Side-chain swaps in a minibinder designed against ThiS

The target was the sulfur carrier protein ThiS from Bacteroidales.

Target sequence: MKITINEVSLELPEGSTLQDALDAKDIKPQGIATALNGAVVPAILRPSKKLADGDSIVIIKAFYGG

Starting binder sequence: SAARRLIRFLDVQIARADRGIARLERMSSALSRLLLRLTRQIRGMFRDQKAEAERNGASRELIRAARSGRGDLDAVISN

Here is the predicted structure of the unmutated complex.
Amino acid sequence: MKITINEVSLELPEGSTLQDALDAKDIKPQGIATALNGAVVPAILRPSKKLADGDSIVIIKAFYGG
Amino acid sequence: SAARRLIRFLDVQIARADRGIARLERMSSALSRLLLRLTRQIRGMFRDQKAEAERNGASRELIRAARSGRGDLDAVISN
């Protein structure tokens, strides 16, 4: 299945979760917030949040010191 | 009590979210509008958790969710 992270396409196996998408891009789970199709996915729910084809993920990164 | 401590923690996070929303409302960018929407969603989750703690007390799962939500808020309002 094909999804986007910050508008960049990524292909993942069927049944992949939001956490799987972060892992595929080597994105550390700390210091970020994630939204799926415009809705926040709390960090604790990422491993159980299943993705569907065409999903759009937005990653928000904490800003450190400038 | 555990419930009272969790409610105080959530009150702190709601206050932080309120200040973040006020700051973001003064900004005029597409990013600030996205962050505003997400911060309001996170504040809503804290309010729901507070209501749950008031009704049913603090569970381990609720405490974990509240701590995770603080991390989400930190990420969104630190931009």
């Amino acid at each position: 299945m094909k999804i986007t992270i910050n508008e960049v396409s990524l292909e993942l196996p069927e049944g992949s979760t939001l956490q799987d998408a972060l892992d595929a891009k080597d994105i550390k789970p700390q210091g970020i917030a994630t939204a799926l199709n415009g809705a926040v996915v709390p960090a604790i729910l990422r491993p159980s949040k299943k993705l569907a084809d065409g999903d759009s993920i937005v990653i928000i990164k904490a800003f450190y010191g400038g | 009590s555990a419930a009272r401590r969790l409610i105080r923690f959530l009150d702190v996070q709601i206050a932080r979210a309120d200040r973040g929303i006020a700051r973001l409302e003064r900004m005029s960018s597409a990013l600030s509008r996205l962050l505003l929407r997400l911060t309001r969603q996170i504040r809503g989750m804290f309010r729901d958790q507070k209501a749950e703690a008031e009704r049913n007390g603090a569970s381990r799962e609720l405490i974990r969710a509240a701590r995770s939500g603080r991390g989400d808020l930190d990420a969104v309002i630190s931009n």

All structures and outcomes below were computed predictions, and none was measured in an assay.

Trial 1 made the swap A30->P in helix 2 of the starting binder, where the alanine had no consistent contact with the target. With this swap, the predicted result was a large improvement in binding, and the variant became the parent, the design on which subsequent swaps were made. The proline made no lasting contact either, so the contacts did not explain the gain. Proline restricts the backbone and is often tolerated near the start of a helix, and it may have helped to set the position of helix 2.

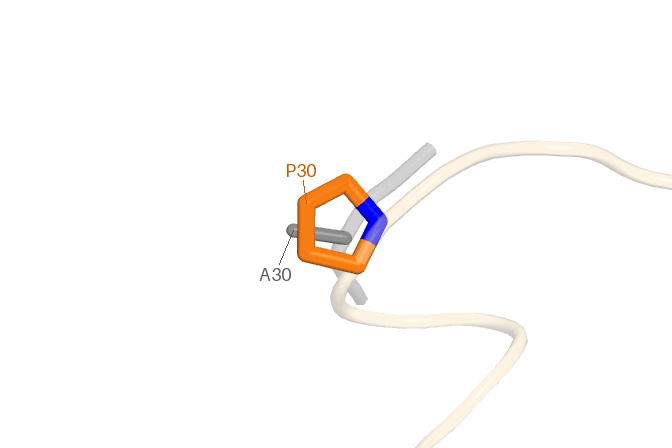
The A30->P swap, with no target residue near enough to draw; in the close-ups, the old side chain is gray, the new one orange and target residues blue. Dashes in these pictures mark polar contacts in a single prediction; a bond that most other predictions lack is treated as absent in the text.

Trial 2 altered the binder by L38->F, replacing a helix 2 leucine that rested against target A35 and V40. The modelled grip on the target was greatly loosened, and the parent was retained. The phenylalanine kept both contacts and reached target I60, as did binder L34, but binder I42 and M45 lost touch with target V40. The rigid ring was probably a poorer fit to this nonpolar patch than leucine, even though it touched more of it.

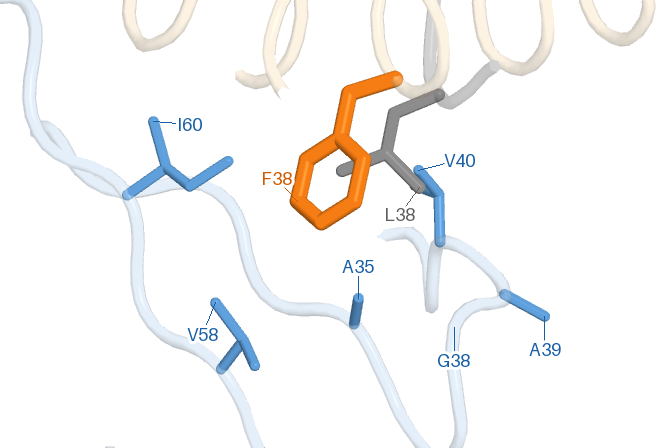
The L38->F swap with target A35, G38, A39, V40, V58 and I60.

Trial 3 introduced G20->A in helix 1, at a glycine that did not engage the target. The variant was predicted to associate less readily than the parent and was set aside. The alanine also stayed clear of the target, leaving the loss unexplained by contacts. Alanine usually stabilizes a helix relative to glycine, but here its methyl group may have disturbed the binder's own packing.

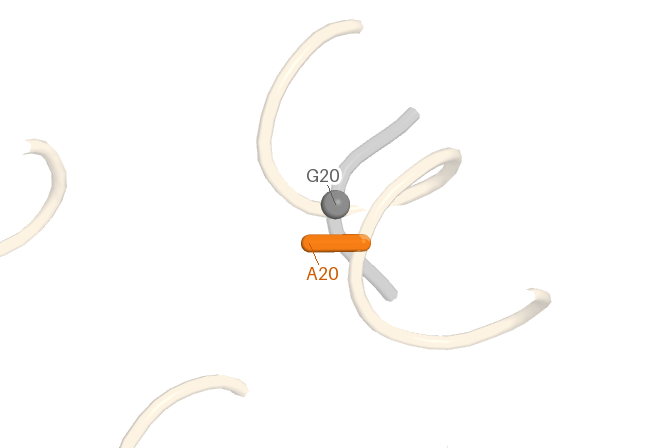
The G20->A swap, with no target residue within drawing range.

Trial 4 combined Q41->L, R64->M and A75->L. Binder Q41, in helix 2, lay against target A39 and V40 and hydrogen-bonded to the V40 backbone. In helix 3, R64 grazed target I44, and A75 sat against target I32 and A33. Binding was evaluated for the three swaps together, which hurt it severely in the prediction, and none was kept. The variant could not be placed reliably on the target. Leucine at 41 could not supply the side-chain hydrogen bond, and leucine at 75 may have been too large, but the trial did not separate these effects.

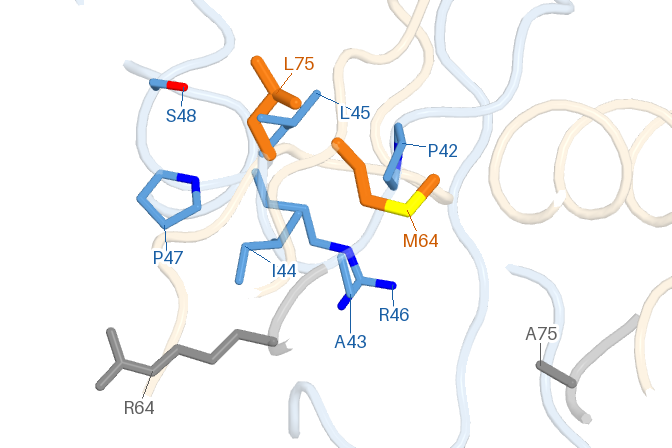
The A75->L and R64->M swaps, superimposed on the parent's pose, with target P42, A43, I44, L45, R46, P47 and S48.

Trial 5 brought together P30->R, I42->F and R70->K. Of the original binder residues, only I42 in helix 2 regularly touched the target, at V40; P30 and the helix 3 residue R70 did not. The combined change was predicted to hurt binding greatly, so the parent stood. No dependable binding geometry emerged. Removal of the proline gained in trial 1 and crowding of target V40 by an aromatic ring were both plausible causes, though neither was isolated.

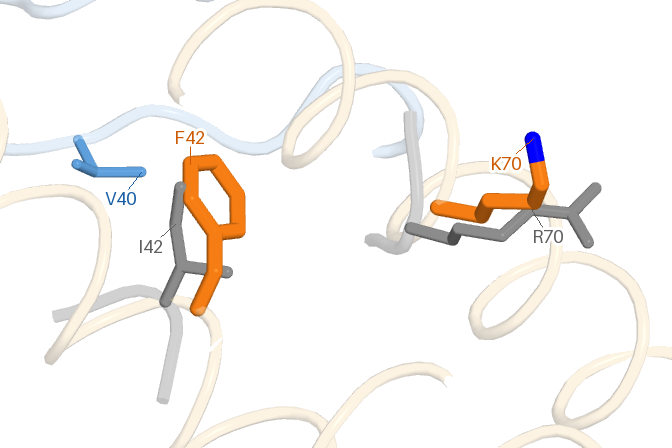
The I42->F and R70->K swaps with target V40.

Trial 6 made the swap D72->K in helix 3. The aspartate lay against target P42, hydrogen-bonded to the backbone of target A43 and formed a salt bridge with target R46. With lysine in its place, the expected result was a large loss of binding, and the swap was discarded. The model found no convincing placement for the variant. A carboxylate can both accept a hydrogen bond from a backbone NH and pair with arginine. Lysine can do neither, and it probably added repulsion from target R46.

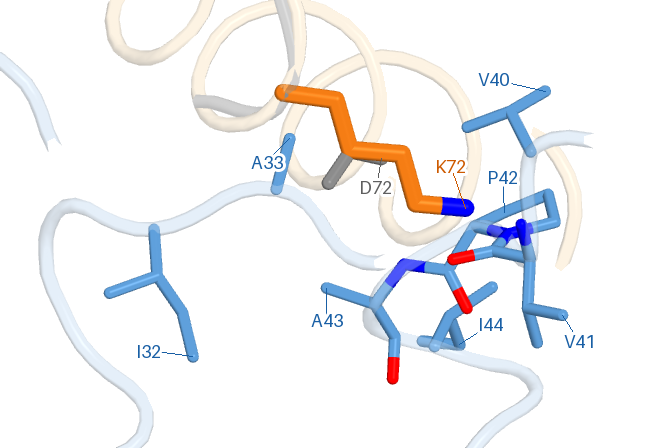
The D72->K swap, superimposed on the parent's pose, with target I32, A33, V40, V41, P42, A43 and I44.

Trial 7 altered the binder by Q41->I alone, replacing the glutamine that touched target A39 and V40 and hydrogen-bonded to the V40 backbone. The predicted grip was much loosened, and the parent was unchanged. The variant's position on the target was uncertain. Isoleucine, like the leucine in trial 4, offered a nonpolar surface but no amide, which suggested that this site needed a partner for the target's exposed backbone.

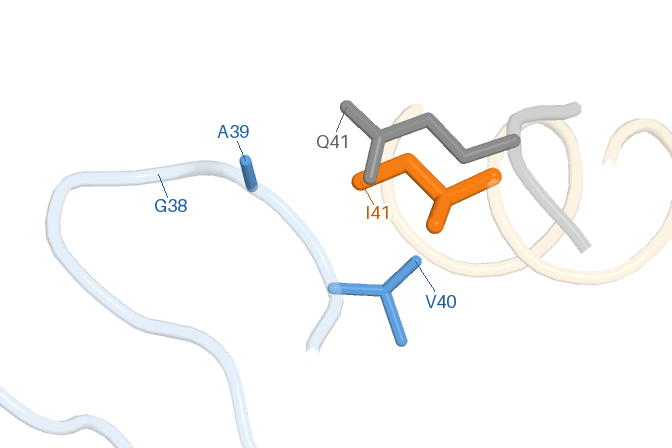
The Q41->I swap, superimposed on the parent's pose, with target G38, A39 and V40.

Trial 8 combined R37->M, D72->L and S78->K. Binder R37, in helix 2, hydrogen-bonded to the backbone of target G38, while D72 made its contacts with target P42, A43 and R46. Binder S78, in the terminal loop, brushed target A62 and F63. The variant was predicted to associate far less readily than the parent and was dropped. Its binding mode could not be established. Loss of the carboxylate at 72 was a likely contributor in light of trial 6, although the other two swaps may have shared the cost.

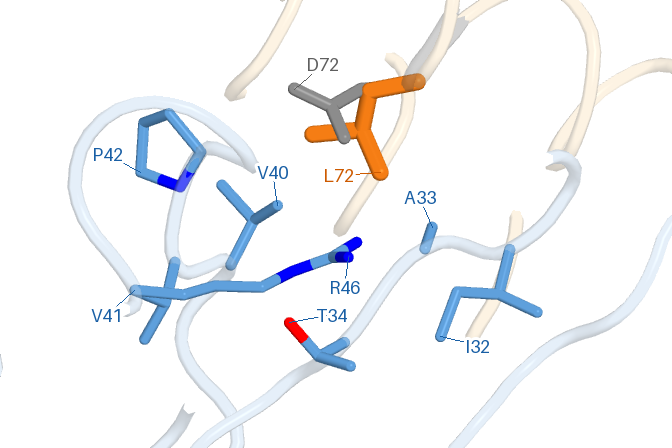
The D72->L swap, superimposed on the parent's pose, with target I32, A33, T34, V40, V41, P42 and R46.

Trial 9 introduced N79->W at the binder's C-terminus, where the asparagine skimmed target I60, K61, A62 and F63. The swap neither helped nor hurt computed binding appreciably, and the parent was retained. The tryptophan made only glancing contact with target F63, while binder Q41 gained a hydrogen bond to the backbone of target G38. The chain end was probably too loosely held to benefit from a large aromatic group.

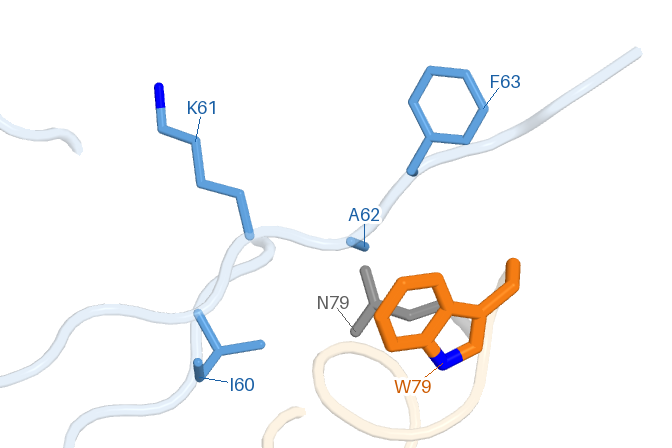
The N79->W swap with target I60, K61, A62 and F63.

Trial 10 made the charge reversal E54->R in helix 2, at a glutamate with no regular target contact. The change was predicted to help binding, and the variant became the parent, carrying both P30 and R54. The arginine was likewise out of contact, so the interface offered no direct explanation. An effect on the binder's overall charge or internal interactions was possible.

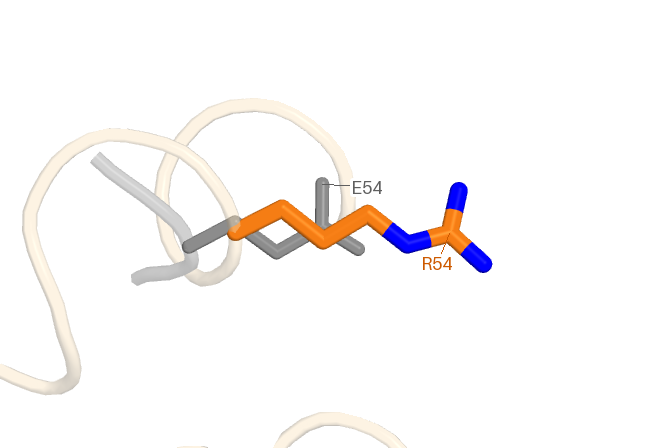
The E54->R swap, with no target residue close enough to be shown.

Trial 11 made the swap L38->V, shortening the binder side chain that met target A35 and V40. With valine there, the predicted result was a loss of binding, and leucine was kept. The valine touched target V40 and I60 but no longer reached A35. Together with trial 2, this suggested that nonpolar character was not sufficient, and that the patch favored the length and shape of leucine.

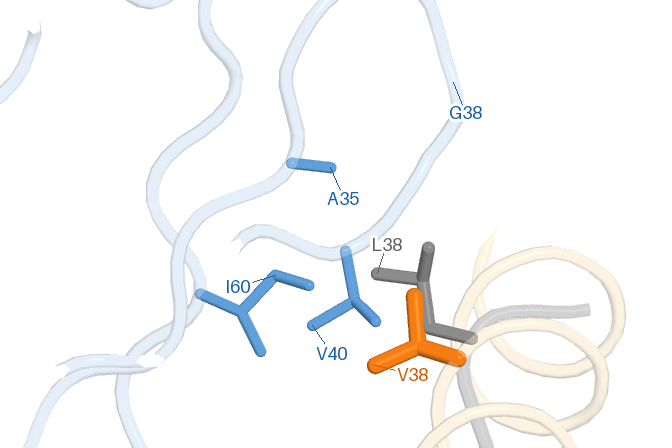
The L38->V swap with target A35, G38, V40 and I60.

Trial 12 altered the binder by D74->E in helix 3, where the aspartate only grazed target A62. The modelled grip was tightened, and E74 joined P30 and R54 in the new parent. The glutamate had the same marginal contact with target A62, which did not account for the gain. Glutamate preserves the charge while favoring a helix more than aspartate does, so it may have steadied the end of helix 3.

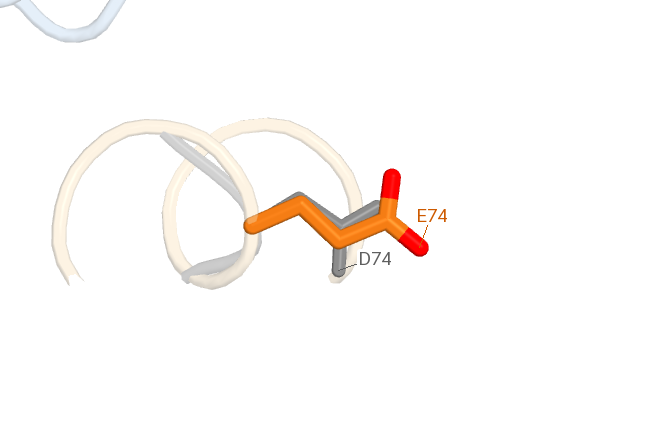
The D74->E swap, with no target residue near enough to draw.

Trial 13 applied L38->F to this updated parent, in which the leucine still rested against target A35 and V40. The variant was predicted to associate far less readily than the parent and was not carried forward. The ring contacted target A35, V40, V58 and I60, and binder D72 gained contact with target P42. As in trial 2, a wider set of contacts came with poorer predicted binding, consistent with a mismatch in shape that the intervening swaps had not relieved.

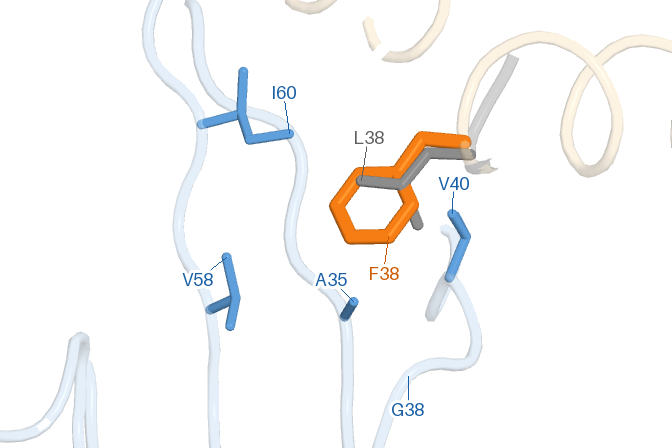
The L38->F swap with target A35, G38, V40, V58 and I60.

Trial 14 combined Q41->L, D72->W and N79->M. In the parent, Q41 touched target V40 and hydrogen-bonded to the backbones of target G38 and V40. Binder D72 bonded to the target A43 backbone and paired with target R46, while N79 brushed target I60, K61 and F63. Together the swaps hurt computed binding severely, and all were discarded. No trustworthy arrangement of the complex was obtained. Polar groups had been removed at both 41 and 72, each sensitive to a single swap in earlier trials, but their shares of the loss could not be assigned.

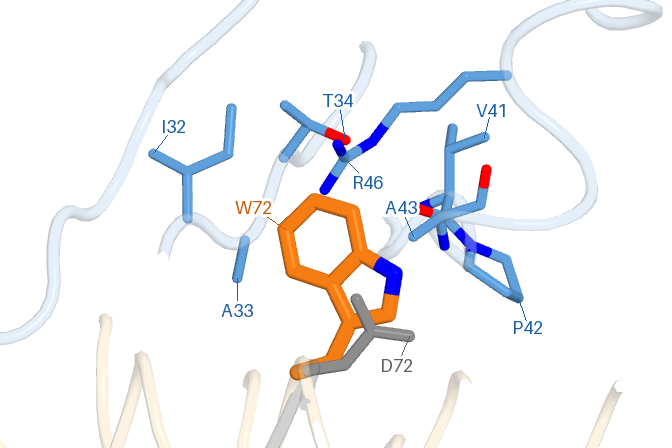
The D72->W swap, superimposed on the parent's pose, with target I32, A33, T34, V41, P42, A43 and R46.

Trial 15 introduced L38->E at the binder leucine adjoining target A35 and V40. The change was predicted to hurt binding greatly, and the parent remained in place. The model could not settle on a position for the variant. A carboxylate buried against these nonpolar side chains would have to shed water without gaining a charged partner, which was the likely penalty.

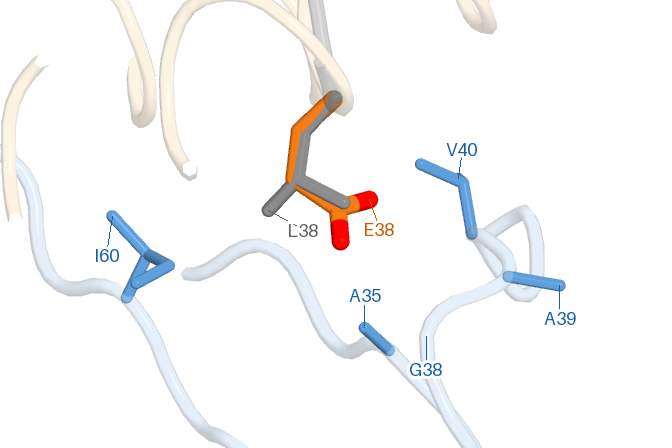
The L38->E swap, superimposed on the parent's pose, with target A35, G38, A39, V40 and I60.

Trial 16 combined I7->V in helix 1, L31->R in helix 2 and G69->L in helix 3. None of the three original residues made sustained contact with the target. With these swaps, the expected result was an improvement in binding, and all three were kept. Binder V7 remained out of contact, R31 lightly touched target I60 and K61, and L69 settled against target P42. Elsewhere in the binder, L38 gained contact with target I60 and D72 with target P42, while R37 lost its hydrogen bond to the target G38 backbone. Added nonpolar cover for the target's proline ring was a plausible benefit, but no swap could be credited individually.

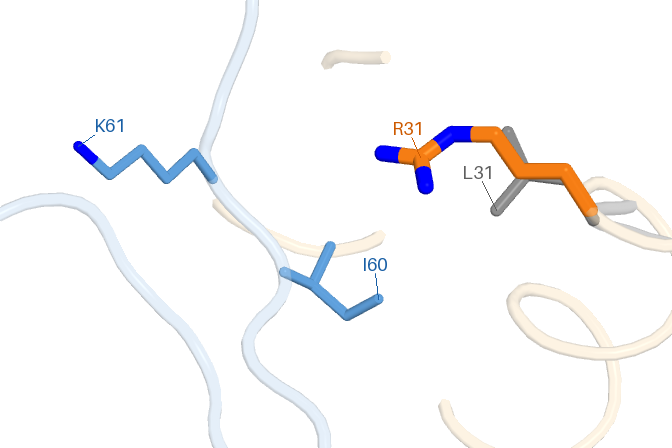
The L31->R swap with target I60 and K61.

The trial 16 variant was the best design overall and was predicted to bind far better than the starting binder, with a confidently modelled interface. It carried I7->V, A30->P, L31->R, E54->R, G69->L and D74->E.

Final binder sequence: SAARRLVRFLDVQIARADRGIARLERMSSPRSRLLLRLTRQIRGMFRDQKAEARRNGASRELIRAARSLRGDLEAVISN

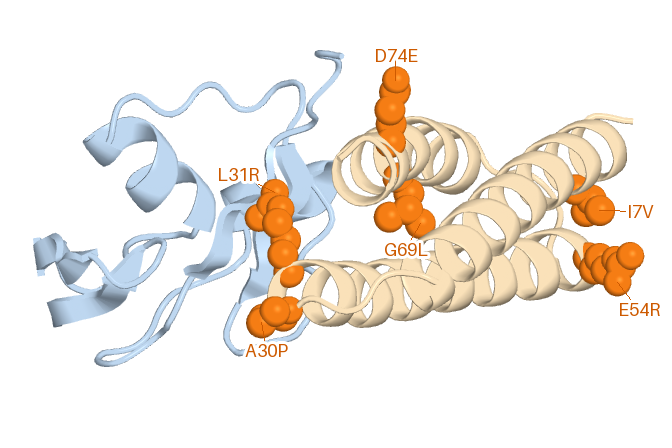
The whole final complex, with the target in pale blue, the binder in pale orange and side chains that differ from the start as orange spheres.

Overall, the predictions favored a closely fitted nonpolar surface combined with specific polar anchors. On helix 2 of the binder, L35, L38, I42 and M45 covered the patch formed by target A35, V40, P42 and I60. Leucine was preferred at binder position 38 over a shorter, an aromatic or an acidic side chain. The favored anchors were the amide of binder Q41, bonded to the backbone of target G38 and V40, and the carboxylate of binder D72, bonded to the target A43 backbone and paired with target R46.

The rest of the modelled interface came from helix 3 and the tail. Binder R64 and S68 lay against target I44, with S68 also bonding to its backbone, while L69 covered target P42 and the small A75 met target I32 and A33. Binder S78 touched target Y64 and shared a backbone hydrogen bond with target F63. The individual side-chain needs of these positions were not isolated. Outside the main contacts, the predictions favored P30, R54, E74 and the original G20 in the binder, possibly through effects on its own structure. They weighed most clearly against aromatic bulk or negative charge at binder position 38, a nonpolar replacement for Q41, and loss of the acid at position 72.